Designing a minibinder against a DUF1653 domain-containing protein

Target, a DUF1653 domain-containing protein: MQPAAGIYRHYKGQRYRVLGTAQHSETMEPLVVYQALYGDFGLWVRPATMFCETVELDGEPLPRFALEQAETTPADDHTASVADREDPQR

Starting binder: GPEYYRDYPLPLHLPFLDGEVVEVPASPRVDENGEPVEPGSVKLKPKSEAQLQEIIRAVRAAQRARQ

In silico complex, binder last:
């Protein structure tokens, strides 16, 4: 399973950007690579099955990470320009 | 939590970093504020800003190549 790239909201309220899926070098399992949009903008990985799982909040099922804004620009994103990201001058 | 904690990096293979395995340390079970992280999540600790940007670029390129 491979979640779409884009902006997600964690069920506790914080937002993350899913960049894509990588492969674990030993187990070959897919790992979602995502970045916190708060704090130190830390970069995280987790198994795709766990990223896509459902949690229960007050007895109601909801996604652990809910897609809020898909990033579907395949023709425009082939160059990872510094100017086009959340950090304009690195 | 019952998740494994490792004392040394767990390799993450990013196929667009010249075939080299990026050695990313297994994160502690806590974030930078001392709070427990999500089970199964690992925080990457790039050695430099340049390595961080290379990881981001490689992941995005691999994502596009799968479509």
């Amino acid at each position: 399973m491979q979640p779409a790239a884009g902006i997600y909201r964690h069920y506790k309220g914080q937002r993350y950007r899913v960049l894509g899926t990588a492969q674990h070098s030993e187990t070959m399992e897919p790992l979602v690579v995502y970045q916190a949009l708060y704090g130190d903008f830390g970069l995280w990985v987790r198994p795709a099955t766990m990223f896509c799982e459902t949690v229960e909040l007050d007895g109601e099922p909801l996604p652990r990470f809910a897609l809020e804004q898909a990033e579907t620009t395949p023709a425009d994103d082939h160059t990872a320009s510094v100017a086009d990201r959340e950090d304009p001058q690195r | 939590g019952p998740e494994y904690y490792r004392d040394y990096p767990l390799p993450l293979h990013l196929p667009f970093l010249d075939g080299e395995v990026v050695e990313v340390p297994a994160s502690p079970r806590v974030d930078e504020n001392g709070e427990p992280v999500e089970p199964g999540s690992v925080k990457l600790k790039p050695k430099s800003e340049a390595q961080l940007q290379e990881i981001i670029r490689a992941v995005r390129a691999a994502q596009r190549a799968r479509q």

All structures and outcomes described here were predicted by computation, and none was measured in an experiment.

1. The first candidate carried the binder substitution Lys43→Arg, and the predicted verdict was neutral. Lys43, in the binder's third strand, formed a salt bridge with target Asp40 and lay against target Trp44. Arginine did the same, which suggested that either long, positively charged side chain could fill the role. Elsewhere, binder Arg60 lost its contact with target Leu19. The starting binder remained the best design so far.

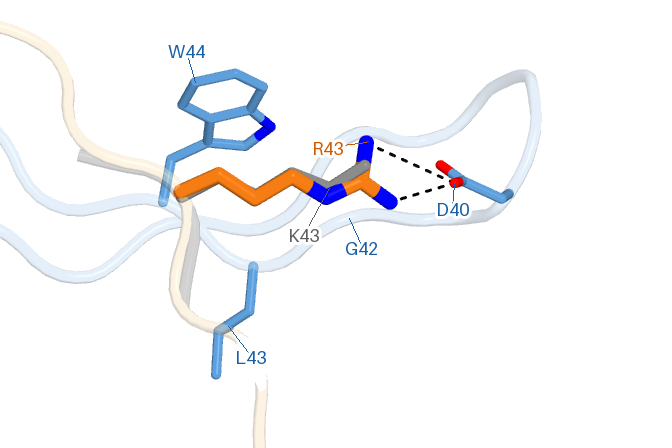
Lys43→Arg, with the old side chain in gray, the new one in orange, and target Asp40, Gly42, Leu43 and Trp44 in blue. Here and below, any dashes link polar atoms that lie close in one sampled model; the discussion ignores those that don't recur across predictions.

2. The outcome of Ile56→Leu was a large loss of predicted binding. Ile56, in the binder's helix, had rested against target Leu19, whereas the leucine variant could not be placed reliably on the target. The two side chains are equal in size but branch at different carbons, so shape may have mattered here beyond hydrophobicity alone. Isoleucine was kept.

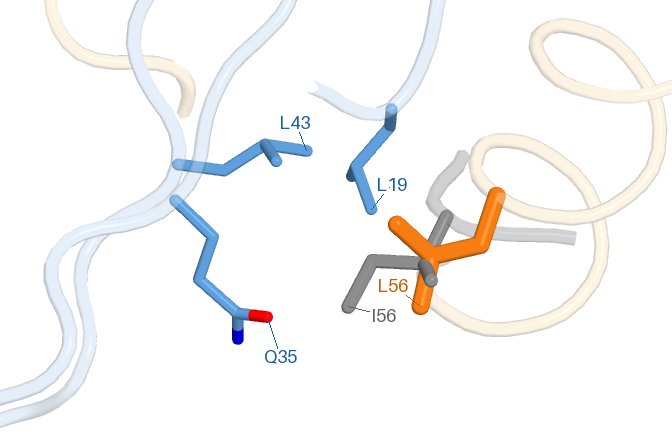
Ile56→Leu beside target Leu19, Gln35 and Leu43.

3. The binder with Leu14→Asp, Ser41→Glu and Arg64→His was expected to bind far less avidly than the best design so far. Before the change, Leu14 in the first strand had grazed target Ala22, Ser41 in a loop had hydrogen-bonded to target Tyr34 and touched target Trp44, and Arg64 in the helix had met target Pro74. Afterward, no dependable arrangement of the complex emerged. Placing carboxylates near nonpolar surfaces may have been costly, but no single substitution could be blamed, and all were dropped.

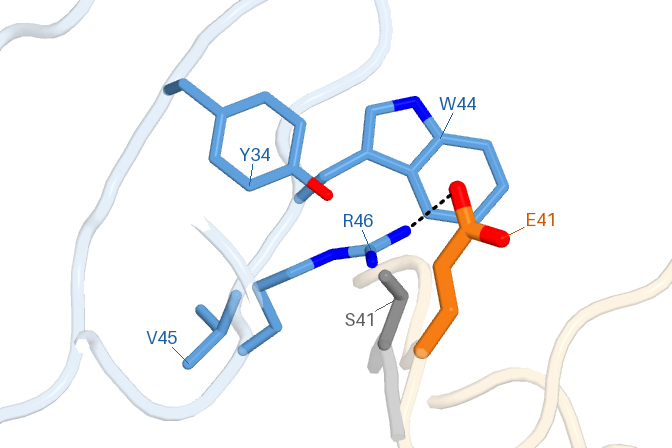
Ser41→Glu among target Tyr34, Trp44, Val45 and Arg46.

4. The variant with Pro11→Tyr, Val59→Leu and Gln63→Thr was predicted to engage the target about as strongly as the best design so far. In its loop, Tyr11 kept proline's backbone hydrogen bond to target Ser25 and added a bond between the main chains. In the helix, Leu59 retained valine's packing against target Leu19, Gly20 and Val33 and also reached target Thr21. The shorter Thr63 gave up glutamine's hydrogen bonds to target Gln2 and Thr21. The binder also shifted, and its Arg29 replaced its Val37 against target Trp44. Gains and losses may have cancelled, and the candidate was set aside.

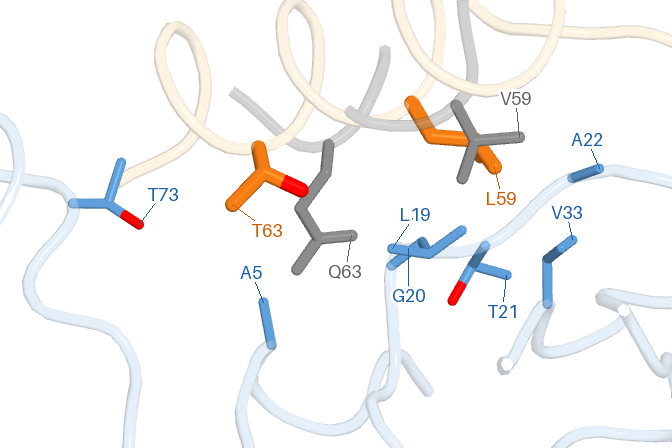
Val59→Leu and Gln63→Thr near target Ala5, Leu19, Gly20, Thr21 and Val33.

5. Gln63→Glu was computed to be affinity-enhancing. Glutamine at this helix position had hydrogen-bonded to target Gln2 and the backbone of target Thr21. Glutamate lost those bonds, stayed against target Gly20 and gained contact with target Ala5. Farther away, binder Arg29 took over from binder Val37 at target Trp44, and binder Glu32 no longer sat close to the like-charged target Asp40. The local contacts did not readily explain the gain, which may have come from these distant adjustments. This candidate became the best design so far.

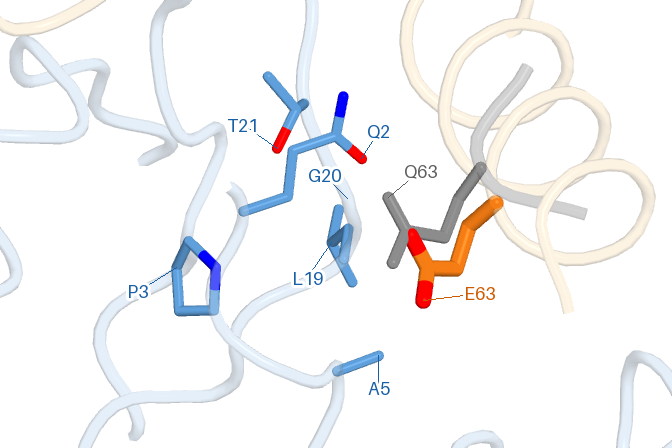
Gln63→Glu with target Gln2, Ala5, Gly20 and Thr21.

6. His13→Asn, compared with the best design so far, was predicted to reduce affinity. His13, in the first strand, paired its backbone with that of target Gln23, made a further hydrogen bond to it, and packed against target Gln23 and Ser25. The smaller asparagine reproduced all of these interactions, so the contacts left the loss unexplained. Histidine stayed.

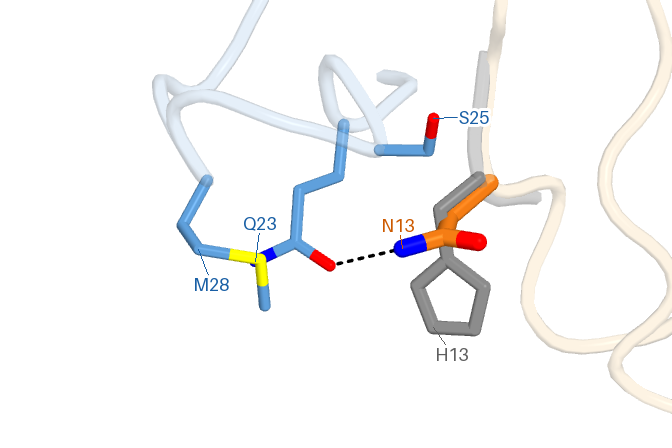
His13→Asn alongside target Gln23, Ser25 and Met28.

7. For Arg29→Pro, the predicted verdict was a large loss. From a binder loop, Arg29 had hydrogen-bonded to target Tyr38 and leaned on target Trp44, while proline made no lasting contact. The binder moved, bringing its Ile55 against target Leu43 but breaking the main-chain pairing of its Pro11 with target Ser25 and its His13 with target Gln23. Proline lacks arginine's reach and hydrogen-bond donors and also restricts the backbone, any of which could have unsettled the interface. Arginine was retained.

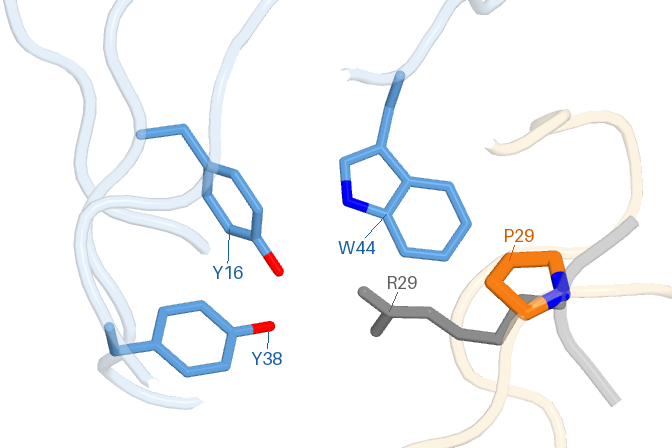
Arg29→Pro near target Tyr16, Tyr38 and Trp44.

8. The outcome of Pro15→Lys was no real change in predicted binding. Pro15, in the first strand, had only brushed target Thr21. Lysine, which has the backbone NH that proline lacks, paired with the main chain of target Gln23 and packed against target Gln23 and Ser25. Binder His13 now paired with target Ser25 in place of binder Pro11, and binder Phe16 met target Ala22. The strand appeared to have exchanged one register for another of similar worth, and the substitution was not adopted from this candidate.

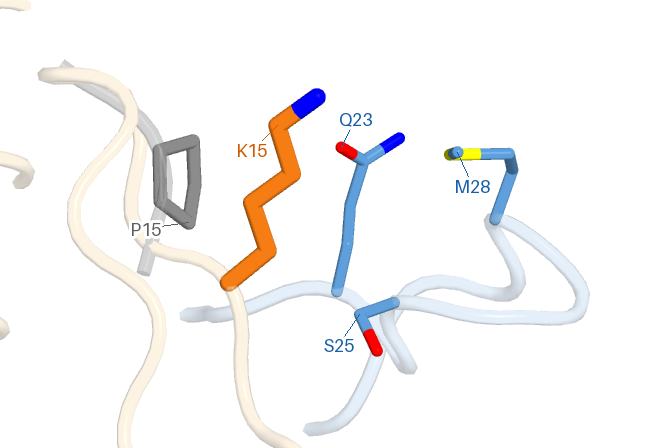
Pro15→Lys, with the old binder laid onto the new pose, beside target Gln23, Ser25 and Met28.

9. With Arg60→Gly, the binder was expected to hold the target far less avidly than the best design so far. Arg60 had extended from the helix to form a salt bridge with target Glu71, whereas glycine made only glancing contact with target Leu19. Binder Arg29 also lost its packing against target Trp44, which binder Val37 and Ser41 now touched. Both the missing charge pair and glycine's tendency to destabilize helices were plausible causes. The candidate was discarded.

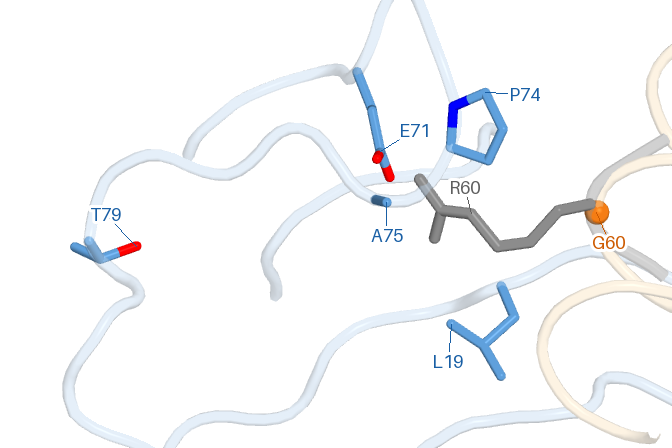
Arg60→Gly with target Leu19, Glu71 and Pro74.

10. The variant with Leu10→Tyr and Glu38→Asp was modelled as engaging the target far less strongly than the best design so far. Both positions lay in binder loops. Leu10 had skimmed target His24 and Val45, and the larger tyrosine settled against target Leu31 and Val45. Glu38 had formed salt bridges with target Arg46 and Arg64. Aspartate, shorter by one methylene, kept the latter bridge and a hydrogen bond to target His10 but lost the bridge to target Arg46. That loss may have contributed, although a cost from the tyrosine could not be excluded. The pair was rejected.

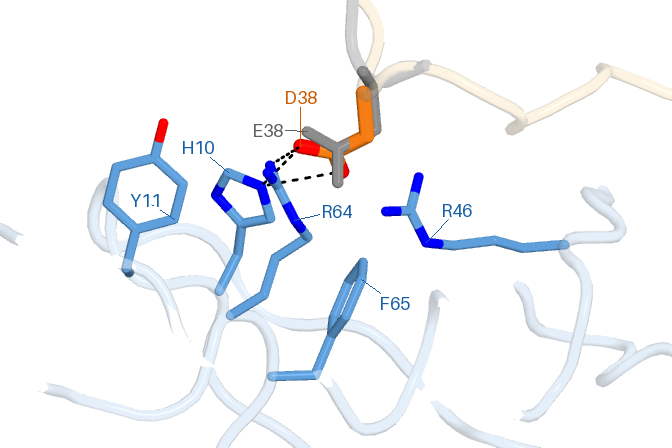
Glu38→Asp facing target His10, Arg46 and Arg64.

11. Together, Pro11→Ala, Gly40→Ser and Glu63→Lys were computed to be strongly affinity-reducing. In the binder's loops, Pro11 had hydrogen-bonded through its backbone to target Ser25 and packed against target His24 and Glu26, while Gly40 had lightly touched target Val45, Arg46, Pro47 and Met50. Glu63 in the helix had lain against target Ala5 and Gly20. The candidate had no trustworthy placement from which to read new contacts. Altered loop geometry or the charge reversal could have been responsible, and none of the substitutions was kept.

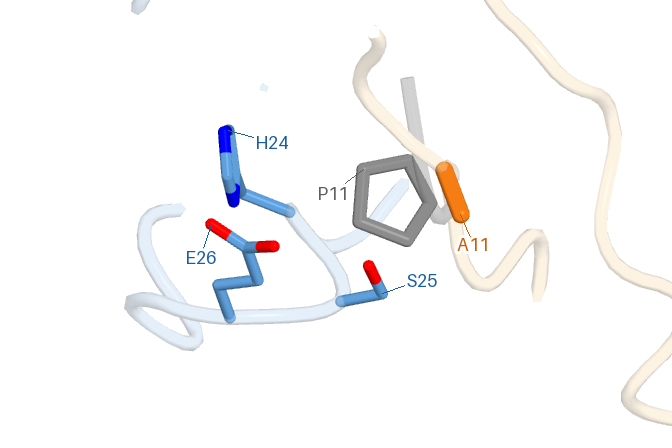
Pro11→Ala next to target His24, Ser25 and Glu26.

12. Gly40→Gln with Arg60→Asn was predicted to reduce affinity sharply relative to the best design so far. The first put a sizeable side chain where the binder's loop passed close to target Val45 through Pro47, and the second removed the helix charge that had paired with target Glu71. The resulting complex could not be modelled with confidence. The result was consistent with the cost of losing Arg60 in candidate 9, although the share due to Gln40 remained unknown. Both were dropped.

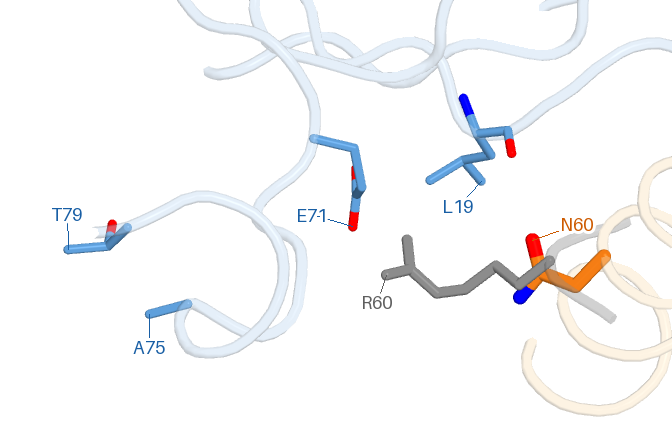
Arg60→Asn near target Leu19, Glu71, Ala75 and Thr79.

13. For Pro15→Lys, Glu38→Asp and Val42→Ile together, the predicted verdict was a gain. Lys15 again paired with the backbone of target Gln23, and binder His13 replaced binder Pro11 opposite target Ser25. Asp38 this time kept the salt bridge to target Arg46 while giving up target His10 and Arg64. In the third strand, Ile42 preserved valine's main-chain hydrogen bond with target Val45 and added packing against it. Binder Tyr8 also came to rest on target His24 and Leu31. Since Lys15 alone had been neutral, the gain probably required at least one of the other substitutions. All three were carried forward in the new best design so far.

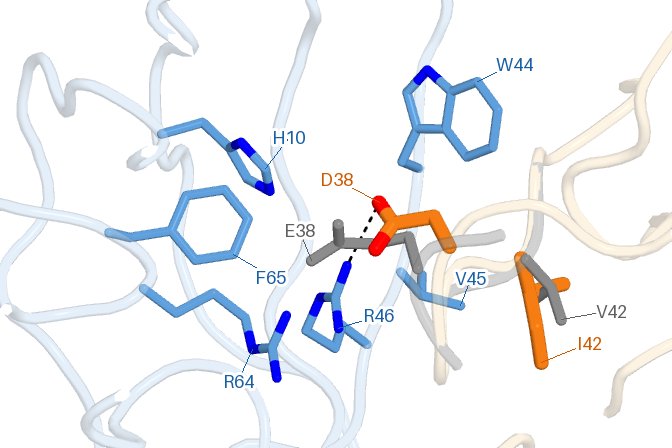
Glu38→Asp and Val42→Ile with target His10, Trp44, Val45, Arg46 and Arg64.

14. Ser41→Ala produced no real change in predicted binding. Serine in this binder loop had touched target Trp44 and hydrogen-bonded to target Arg46. Alanine, lacking the hydroxyl, kept only the tryptophan contact. The hydrogen bond therefore seemed to be worth little, as often happens when water can satisfy the same groups. The best design so far was unchanged.

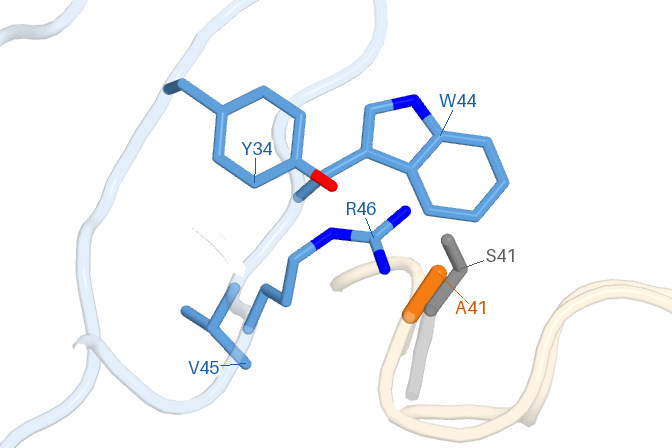
Ser41→Ala beside target Tyr34, Trp44, Val45 and Arg46.

15. The binder with Lys15→Glu and Gln67→Lys was expected to bind less avidly than the best design so far. Glu15 maintained the strand's backbone pairing with target Gln23 and its contact with target Ser25, but lost lysine's packing against target Gln23. At the binder's C-terminus, Gln67 had been in faint contact with target Glu71 and Thr72, and lysine found no steady partner. The long lysine at position 15 may have covered the target better than glutamate did, but the two substitutions were not separated. Neither was kept.

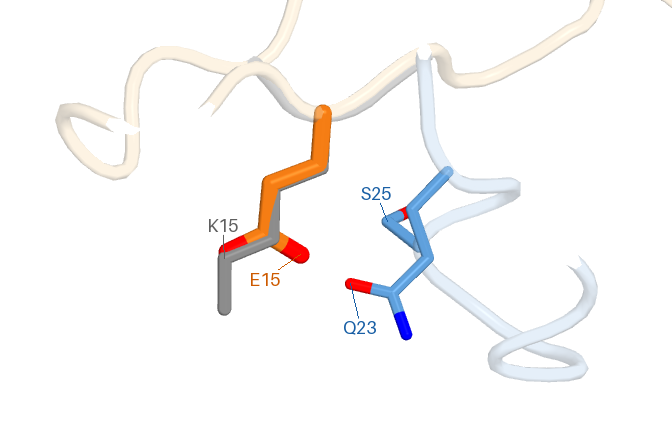
Lys15→Glu opposite target Gln23 and Ser25.

16. The variant with Ser41→Ala and Ile42→Leu was predicted to engage the target more strongly than the best design so far. Ala41 again touched target Trp44 without bonding to target Arg46. Leu42 held the main-chain hydrogen bond with target Val45 but lost isoleucine's packing there, while binder Arg6 gained contact with target Glu29. Because Ala41 alone had been neutral in the same background, the gain pointed to leucine, either by itself or in concert with alanine. The local contacts did not show why. Both substitutions were kept.

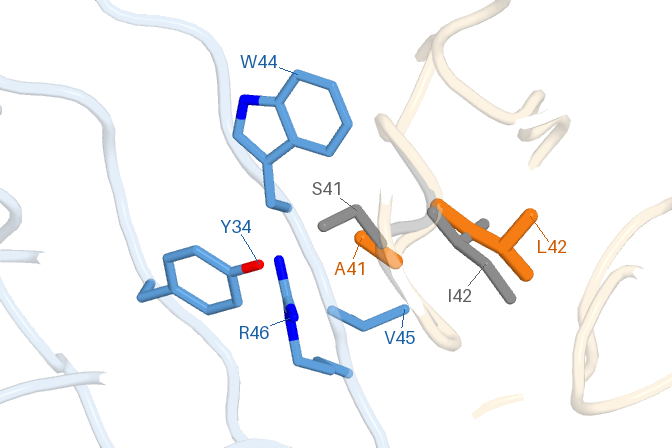
Ser41→Ala and Ile42→Leu among target Tyr34, Trp44, Val45 and Arg46.

Candidate 16 was the best design overall, combining Pro15→Lys, Glu38→Asp, Ser41→Ala, Val42→Leu and Gln63→Glu. Its predicted binding was far better than that of the starting binder, and its interface was modelled with confidence.

Final binder: GPEYYRDYPLPLHLKFLDGEVVEVPASPRVDENGEPVDPGALKLKPKSEAQLQEIIRAVRAAERARQ

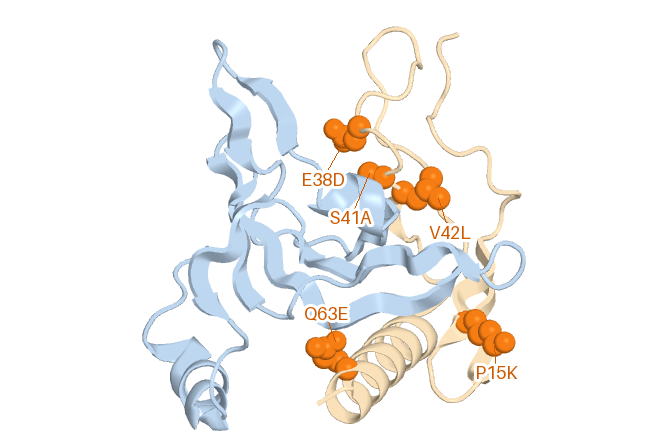
The whole final complex, with the target in pale blue, the binder in pale orange and the side chains that differ from the start as orange spheres.

The predictions favored a binder that paired its backbone with two stretches of the target. Binder His13 and Lys15 bonded to target Ser25 and Gln23, and binder Leu42 and Leu44 bonded to target Val45 and Leu43. Side chains still mattered along these strands: histidine was preferred to asparagine at position 13, and leucine to isoleucine at position 42 when next to Ala41. Nonpolar packing surrounded the pairing, with binder Tyr8 on target His24 and Leu31, binder Leu14 on target Val45, and binder Val59 on target Leu19, Gly20 and Val33.

Around target Trp44, the favored binder residues were arginine at 29, lysine or arginine at 43 to pair with target Asp40, and a small serine or alanine at 41. Binder Arg6 supplied another salt bridge, to target Glu29. In the binder's helix, the predictions preferred glutamate to glutamine at 63 and favored keeping Ile56 and Arg60, even though neither of those two was among the final design's main contacts. The clearest single changes to avoid were proline at 29, leucine at 56 and glycine at 60. Aspartate at 14, glutamate at 15 or 41, tyrosine at 10, lysine at 63 and replacements for Gly40 were disfavored only in combinations, so the case against each was less certain.